A glutamate stood out in this binding site, a negative charge on a helix amid methionine, valine and aromatic side chains. The site belonged to a HicB-like antitoxin domain-containing protein from a Bacillota toxin-antitoxin system, and the binder was a nanobody. Every complex here was a computed model, and every effect on binding was inferred from such models without measurement.

Target sequence: MKDRYIFAAIFDYADDGISVRFPDLPGAFSCGETDEEAFRMAKECLAVHLYGMEQDGEVIPEPTRTLDLRLHANESAVLVDVWMPPFRDYMAQKAVKKTLTITKWLNDAAEEANVNFSRILQDGLKSYLGVSDRKSYEKGPVE

Starting nanobody: QVQLQESGGGLVQPGGSLRLSCAASGTSRILYMMGWYRQAPGKERELVASISFFFSTRYAESVEGRFTISRDNVKNTLYLQMNSLKPEDTAMYYCRDFEYKSWGQGTQVTVSS

Backbone model:
């Protein structure tokens, strides 16, 4: 299972927007009104589609070179990449119950401060493991 | 192979509200793009709203501010909250999955005094 993929997308420009498809990944389809939106949504679409293939145990095909694509009028080939680990982590965020013991003075101080124990624990684990999400998900907790 | 079932249509007075639902089944695959279309008698189907798996939304100009599309990725269900309904919103409403290009059977919405 690879962590990085690059596939060619075809952007089909029309009066009412941009349609995006992946020739190597039938059913991977998205759209957008602008190049920025279409590219962002293409990356999301690619990640979702590849995740589904990984979960189903499907063989992910080798990408077709952009030079080998047949393009119609108003179509452009765009290389789209995805770094899968953050997306896999997002999809795997099912809560798991852990039973823990902490010292009474610390518990009482944390409760007085209205601490979210689950949040603090998860942030601490992420810091220890070196998997901070300070910029990786754009719309982090600070929203 | 994806099966879509709409519900929640009905008769409502102008200014009223309805909530449409669409249950998707028949696949284990994630449906990245889903949307609502509508078709009034003698007119073509038109896109009302669409939503991505990550909740990026688009709306037709005629419904923006009045309609809200949402989805429940756990239940694999698509919703359309329709507020401030007008007679012009009278149509058959269809759920669509963009990956398999599937349509539901439709649910009728009728707005009249």
């Amino acid at each position: 299972m690879k962590d990085r993929y690059i596939f060619a997308a075809i952007f089909d420009y029309a009066d009412d927007g941009i349609s995006v498809r992946f020739p190597d990944l039938p059913g991977a389809f998205s759209c957008g009104e602008t190049d920025e939106e279409a590219f962002r949504m293409a990356k999301e679409c690619l990640a979702v589609h590849l995740y589904g293939m990984e979960q189903d145990g499907e063989v992910i095909p080798e990408p077709t070179r952009t030079l080998d694509l047949r393009l119609h009028a108003n179509e452009s080939a765009v290389l789209v990449d995805v770094w899968m680990p953050p997306f896999r982590d997002y999809m795997a965020q099912k809560a798991v119950k852990k039973t823990l013991t902490i010292t009474k003075w610390l518990n009482d101080a944390a409760e007085e401060a209205n601490v979210n124990f689950s949040r603090i624990l998860q942030d601490g684990l992420k810091s220890y493991l070196g998997v901070s999400d300070r910029k990786s998900y754009e719309k982090g907790p600070v929203e | 192979q994806v099966q879509l079932q709409e519900s929640g249509g009905g008769l409502v007075q102008p200014g009223g509200s309805l909530r449409l639902s669409c249950a998707a089944s028949g696949t284990s695959r994630i449906l990245y793009m889903m949307g609502w279309y509508r078709q009034a008698p003698g007119k073509e189907r038109e896109l009302v709203a669409s939503i991505s798996f990550f909740f990026s939304t688009r709306y037709a100009e005629s419904v923006e501010g009045r309609f809200t599309i949402s989805r429940d990725n756990v239940k694999n269900t698509l919703y359309l909250q329709m507020n401030s309904l007008k007679p012009e919103d009278t149509a058959m409403y269809y759920c669509r999955d963009f990956e398999y290009k599937s349509w539901g059977q439709g649910t009728q919405v009728t707005v009249s005094s």

Numbering ran sequentially along each chain, without an antibody scheme. The glutamate was the target's Glu44, approached by the nanobody's Tyr32 in CDR1 and Phe54 in CDR2, while CDR3 lay near the target's Gly27 and Phe29. Each mutant was made from the best design so far and compared with it. Replaced residues were always the nanobody's, and the partners they touched were the target's.

The first mutant was Phe54Arg/Ser56Tyr. Phe54 had rested against the target's Glu44, Phe87 and Tyr90, and Ser56 had hydrogen-bonded to Arg40 beside Met41. The mutant ranked lower, and no reliable binding mode emerged. Arginine probably suited the aromatic patch poorly, and tyrosine may have crowded the serine's niche.

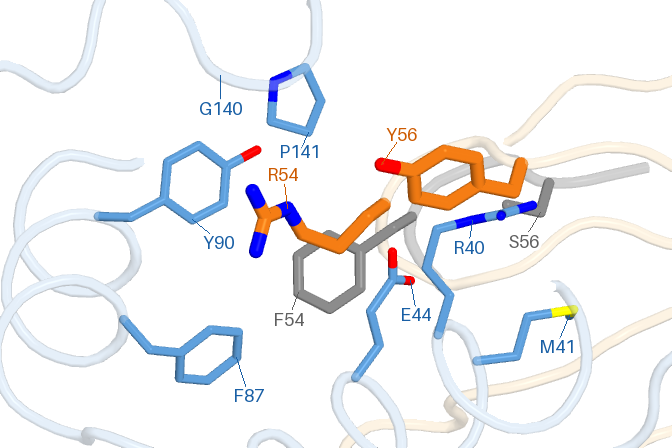
Phe54Arg/Ser56Tyr near the target's Arg40, Glu44, Phe87 and Tyr90, with old side chains gray, new ones orange and target residues blue. Throughout, dashed lines are the polar contacts of just the one model drawn; the text counts only contacts that most of the models share.

Tyr32Gly/Ser56Ile changed that serine again, along with a tyrosine that lay on the target's Ser30, Cys45 and Val48 and hydrogen-bonded to Glu44 and the Met41 backbone. Predicted affinity decreased. The complex could not be modelled with confidence, perhaps because glycine left a cavity and isoleucine offered Arg40 no hydroxyl.

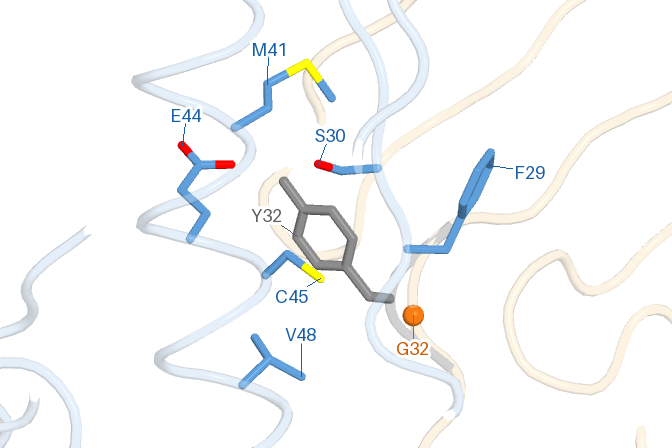
Tyr32Gly, laid onto the earlier design's pose, near the target's Met41, Glu44, Cys45 and Val48.

In Ser28Gly/Ser56Lys, one serine had only grazed the target's Asp56, while the other held Arg40. The modelled interaction got weaker, again without a dependable pose. A positive lysine beside Arg40 was a plausible cause, and the starting design stayed in place.

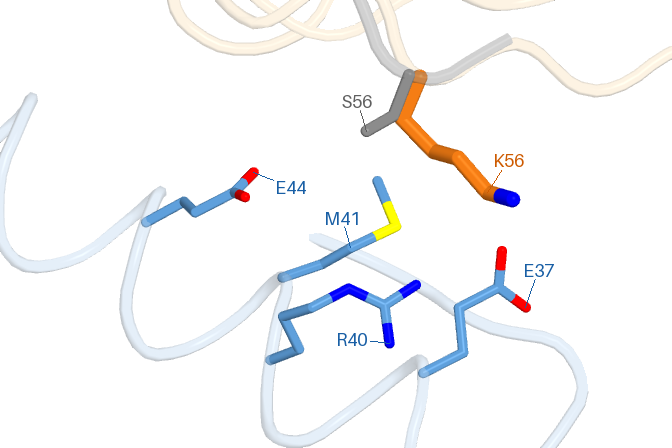
Ser56Lys beside the target's Glu37, Arg40, Met41 and Glu44.

Met33Leu/Phe55Tyr altered a methionine lying on the target's Ser30 and a phenylalanine with no stable partner. Predicted affinity increased, and both replacements were carried forward. Leu33 settled against Phe29, Tyr55 still lacked a steady contact, and the nanobody's Arg29 gained a hydrogen bond to the Gly52 backbone. Leucine against an aromatic ring was a reasonable hydrophobic match, but neither replacement was tested alone.

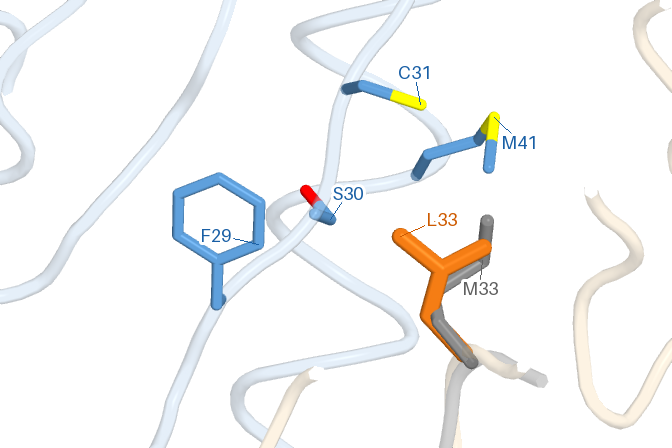
Met33Leu near the target's Phe29, Ser30, Cys31 and Met41.

Next came Ser28Asn/Arg58Leu. Ser28 brushed the target's Asp56, and Arg58 at this stage hydrogen-bonded to the backbone of Asp16. This mutant ranked lower. Asn28 found no lasting partner and Leu58 leaned on Glu33, an acidic neighbour that probably preferred arginine's charge.

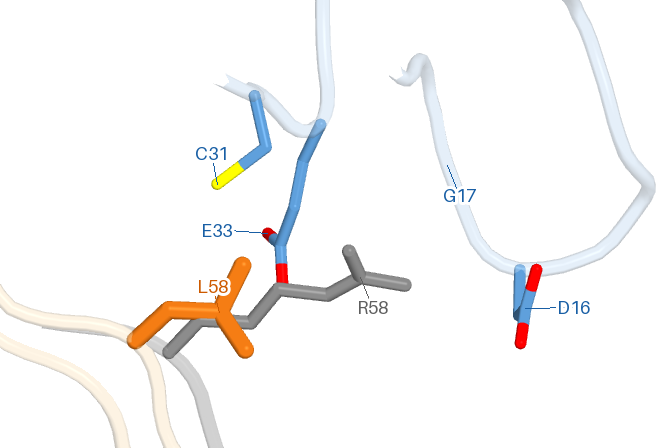
Arg58Leu near the target's Asp16, Gly17 and Glu33.

Tyr32Asn/Glu99Asn replaced the tyrosine stretching from the target's Ser30 to Val48, and a CDR3 glutamate that touched Gly27 and hydrogen-bonded to His49. The result was a weaker modelled interaction. In a shifted pose, Asn32 kept only Cys45 and Val48, and Asn99 merely skimmed Gly27 and Phe29. The nanobody's Ser52 picked up a hydrogen bond to Glu44, but this apparently did not repay the losses, which included Arg29's bond to Gly52.

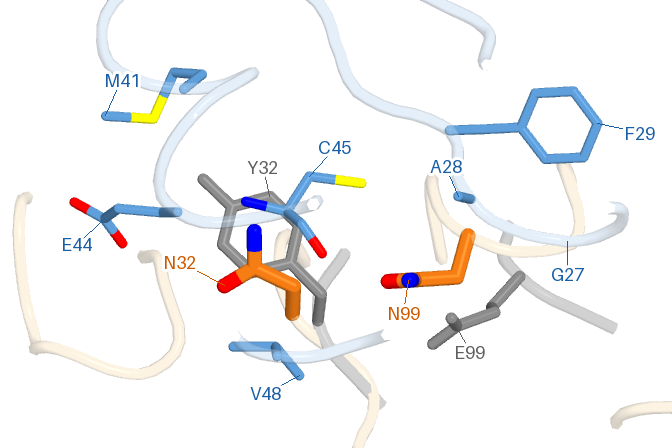
Tyr32Asn/Glu99Asn near the target's Gly27, Phe29, Glu44, Cys45 and Val48.

Ile30Pro/Tyr32Asn/Ser56Thr/Glu99Asn combined those asparagines with replacements of Ile30, which lay on the target's Val48, Tyr51 and Met91, and Ser56, the partner of Arg40. The modelled interaction got stronger, making this the best design so far. Pro30 and Thr56 kept their predecessors' partners, but the pose moved. Asn99 now hydrogen-bonded to the backbone of Gly27 and Phe29, Asn32 touched Cys45 and Val48, and the nanobody's Ser52 bonded to Glu44.

Only Pro30 and Thr56 separated this mutant from the previous one, so one or both made the difference. Proline restricts a loop and threonine is less flexible than serine, which may have helped seat the asparagines.

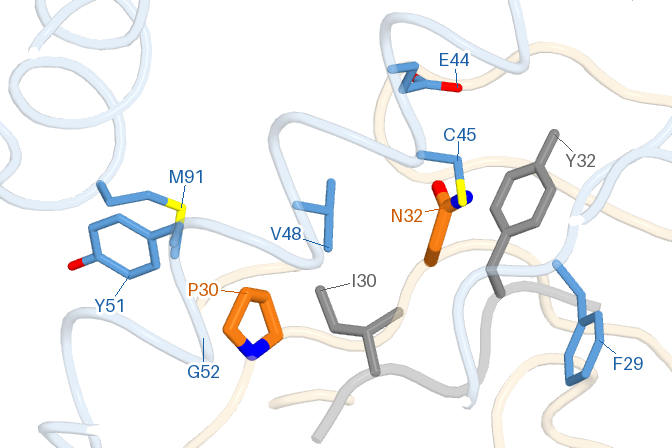
Tyr32Asn and Ile30Pro near the target's Cys45, Val48, Tyr51 and Met91.

Tyr55Phe/Asn99Tyr acted on a tyrosine that now lay along the target's Val131, Ser132 and Asp133, and on the asparagine bonded to the Gly27 and Phe29 backbone. Predicted affinity fell. The pose changed, with Phe55 retaining only Val131 and Tyr99 resting on Gly27 and His49. The bulky ring at 99 made neither backbone hydrogen bond, a likely cost.

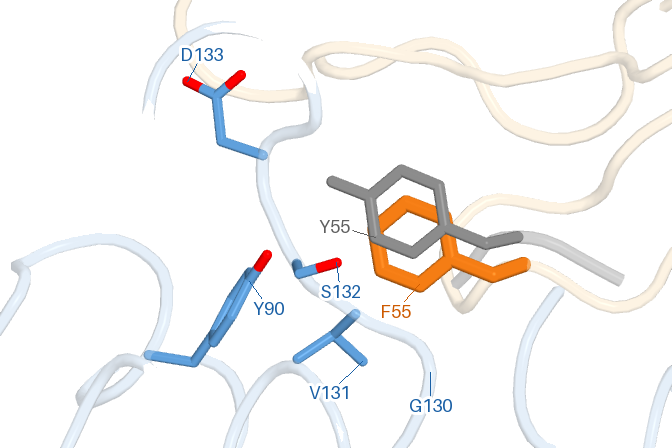
Tyr55Phe beside the target's Val131, Ser132 and Asp133.

Ser28Asn/Phe98Met involved two peripheral residues, in faint contact with the target's Asp56 and Phe29 respectively. It ranked higher, and both replacements were kept. Asn28 had no steady partner and Met98 hardly reached Phe29, so their own contacts did not explain the gain. The effect may have been indirect, since the nanobody's Arg58 gained a salt bridge to Glu37 and its Tyr100 came to rest on Gly27.

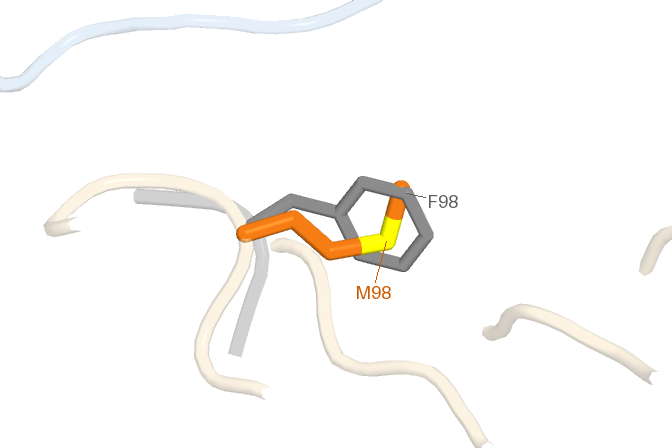
Phe98Met, with no target residue close enough to be drawn.

Arg29Asn/Tyr55Phe followed. Arg29 had formed salt bridges with the target's Asp56 and Glu58, touched Met53 and bonded to the Gly52 backbone, while Tyr55 lay on Ser132 and Asp133. The modelled interaction weakened. Asn29 still touched Gly52 and hydrogen-bonded to Asp56, and Phe55 covered Val131 through Asp133, but the newly gained Arg58 and Tyr100 contacts disappeared. A short, neutral amide was probably a poor substitute for arginine at an acidic pair.

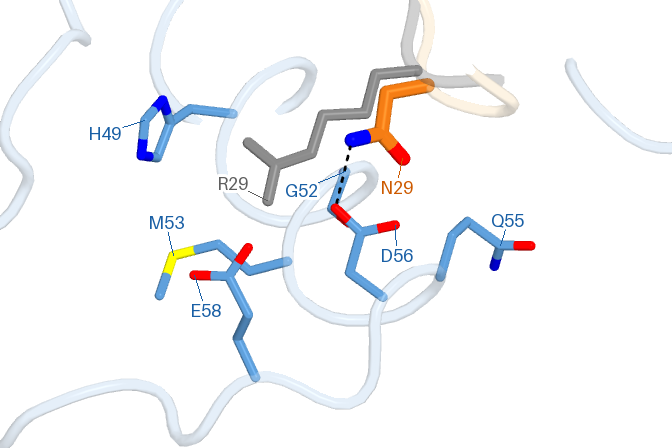
Arg29Asn near the target's Gly52, Met53, Asp56 and Glu58.

Met34Leu/Tyr55Gly/Thr56Ser/Asn99Ser changed a methionine without steady contacts, plus the residues holding the target's Ser132 and Asp133, its Arg40, and its backbone at Gly27 and Phe29. Predicted affinity decreased. Leu34 stayed out of contact, Gly55 only grazed Lys135, Ser56 kept Met41 but lost Arg40, and Ser99 bonded to Phe29 alone. Several small losses seemed to add up.

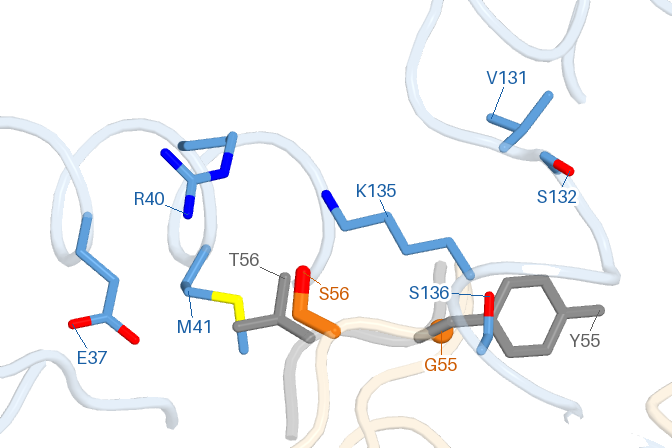
Tyr55Gly and Thr56Ser near the target's Arg40, Met41, Ser132 and Lys135.

In Leu33Met/Asn99Met, the leucine had been in light contact with the target's Ser30, Cys31 and Met41, and the asparagine had held the Gly27 and Phe29 backbone. The mutant ranked below the best design so far. Met33 remained marginal, Met99 lay on Phe29 without hydrogen bonds, and the nanobody's Tyr100 left Gly27. Exposed backbone probably needed a polar partner more than a hydrophobic one.

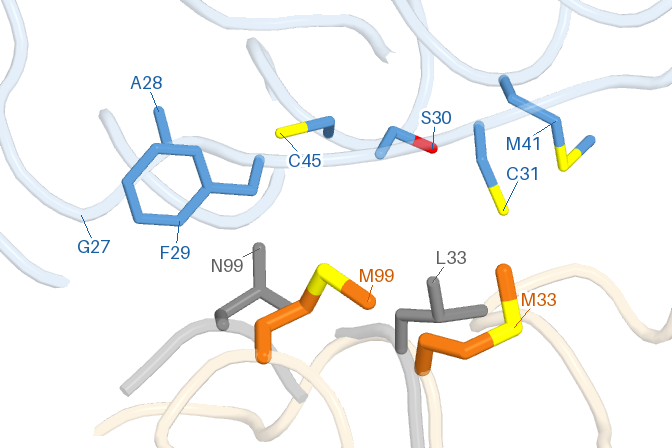
Asn99Met and Leu33Met near the target's Gly27, Phe29, Ser30 and Cys31.

Phe54Leu/Tyr55Gly/Thr56Ser/Asn99Ser repeated three earlier replacements and added one at Phe54, whose backbone bonded to the target's Glu44 and whose ring met Phe87 and Tyr90. The modelled interaction was weaker. Leu54 preserved the backbone bond and Tyr90 but missed Phe87, and the nanobody's Pro30 and Phe53 lost packing as well. Gly55 had no steady contact, and neither serine kept its predecessor's hydrogen bonding. Leucine may have been too small for the aromatic patch, though its share of the loss was unclear.

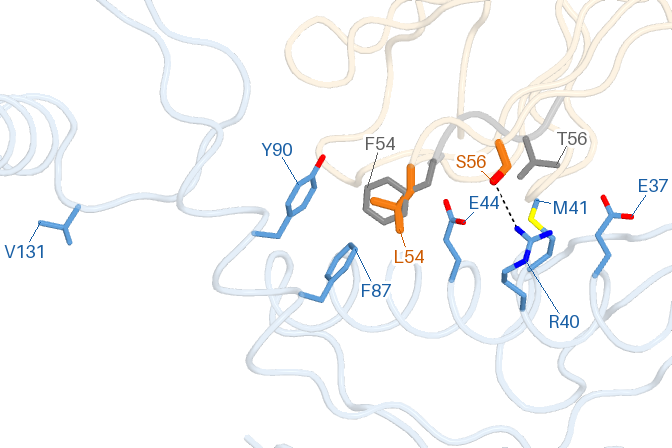
Phe54Leu and Thr56Ser near the target's Arg40, Glu44, Phe87 and Tyr90.

Arg29Asn/Asn99Pro altered both the partner of the target's Asp56 and Glu58 and the partner of its Gly27 and Phe29 backbone. Predicted affinity decreased sharply. The nanobody shifted, leaving Asn29 without steady contact and Pro99 against Phe29, Ser30 and Cys31. Its Pro30 came off Tyr51 and Met91, and its Asn32 off Val48. Proline cannot donate hydrogen bonds, and losing polar anchors in two loops probably unseated the packing.

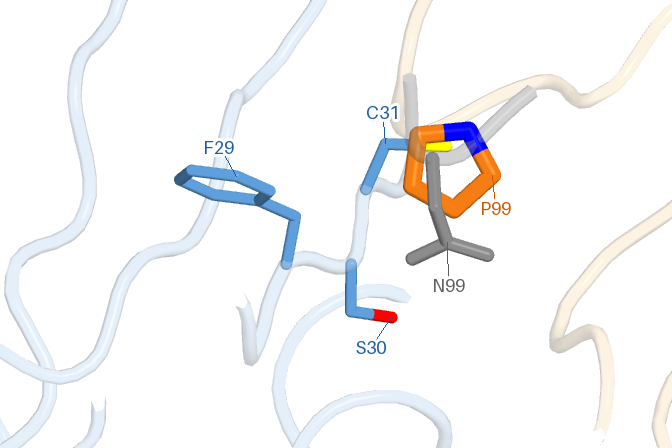
Asn99Pro near the target's Phe29, Ser30 and Cys31, with the old binder laid onto the new pose.

Pro30Leu/Phe53Leu/Phe54Val/Met98Gln centred on the hydrophobic contacts. Pro30 and the two phenylalanines together covered the target's Val48, Tyr51, Phe87, Tyr90 and Met91, while Met98 just reached Phe29. The mutant ranked far lower and gave no trustworthy pose. Smaller aliphatic side chains probably could not fill the space left by both rings.

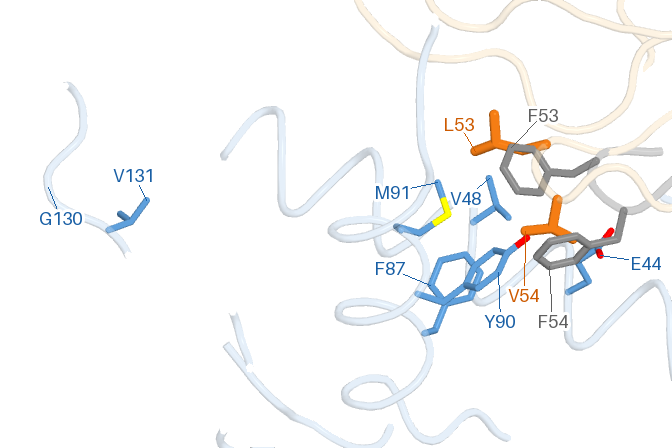
Phe54Val and Phe53Leu near the target's Glu44, Val48, Phe87, Tyr90 and Met91.

Asn32Gly/Phe53Leu/Thr56Glu/Asn99Val spanned all three loops. Asn32 had touched the target's Cys45 and Val48, Phe53 the hydrophobic patch, Thr56 Arg40, and Asn99 the Gly27 and Phe29 backbone. The modelled interaction got much weaker, with no convincing placement. Glutamate might have paired with Arg40, but the target's Glu37 and Glu44 were also nearby, and with so many contacts disturbed no single cause could be assigned.

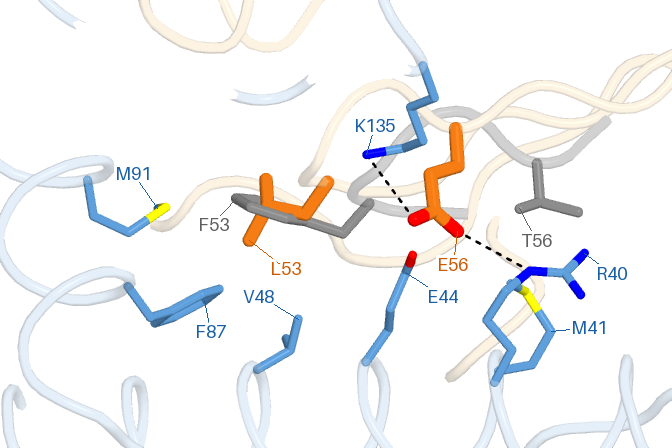
Phe53Leu and Thr56Glu near the target's Arg40, Glu44, Val48 and Phe87.

Ser52Glu/Tyr55Phe replaced the serine that lay on the target's Met41 and hydrogen-bonded to Glu44, and the tyrosine on Ser132 and Asp133. Predicted affinity dropped steeply, and no credible pose was found. Other mutants containing Phe55 had still docked, so suspicion fell on Glu52, which would have pressed a larger, negative side chain against Glu44.

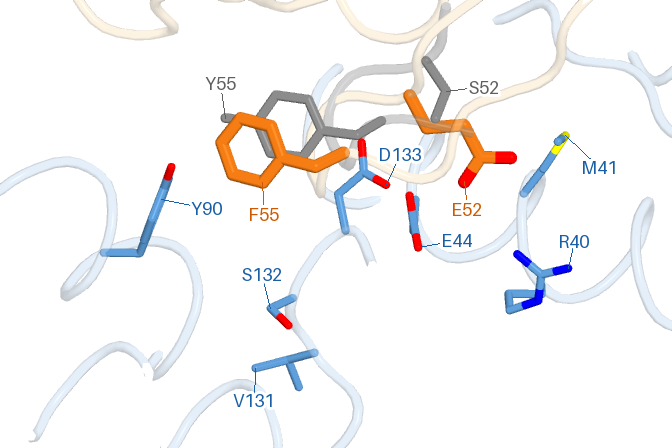
Tyr55Phe and Ser52Glu near the target's Met41, Glu44, Ser132 and Asp133.

The best design overall was the one reached with Ser28Asn/Phe98Met, carrying Ser28Asn/Ile30Pro/Tyr32Asn/Met33Leu/Phe55Tyr/Ser56Thr/Phe98Met/Glu99Asn in all. It ranked far higher than the start, although its predicted interface was only moderately confident.

Final nanobody: QVQLQESGGGLVQPGGSLRLSCAASGTNRPLNLMGWYRQAPGKERELVASISFFYTTRYAESVEGRFTISRDNVKNTLYLQMNSLKPEDTAMYYCRDMNYKSWGQGTQVTVSS

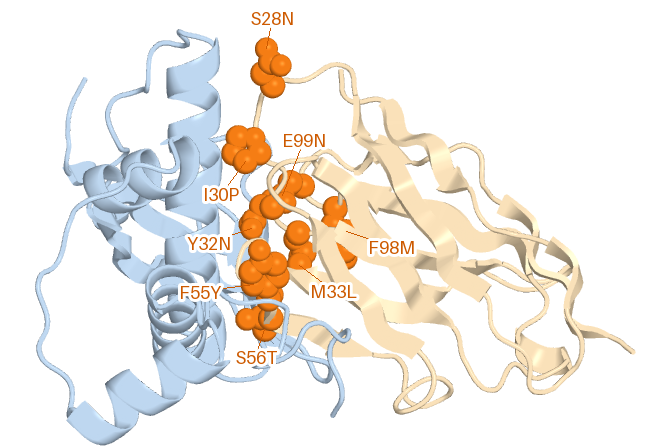
The whole final complex, with the target pale blue, the nanobody pale orange and side chains that differ from the start as orange spheres.

Since replacements always came in groups, the preferences at individual positions remained inferences. The predictions favored aromatic rings at nanobody positions 53 and 54 and a compact proline at 30, together covering the target's Val48, Tyr51, Phe87, Tyr90 and Met91. They favored neutral hydrogen-bond donors for the target's Glu44, supplied by Ser52 and the backbone of both phenylalanines. Asn32 suited the target's Cys45 and Val48, but ranked higher only in the company of Pro30 and Thr56.

Around that core, the models favored arginine at 29 for the target's Asp56 and Glu58, and at 58 for its Glu33 and Glu37. They also preferred a small hydroxyl side chain at 56 for Arg40, tyrosine at 55 along Ser132 and Asp133, and asparagine at 99 for the backbone of Gly27 and Phe29. They argued against an acid at 52, bulk or charge at 56, glycine at 32 or 55, hydrophobic residues at 99, and giving up either arginine or either central aromatic ring.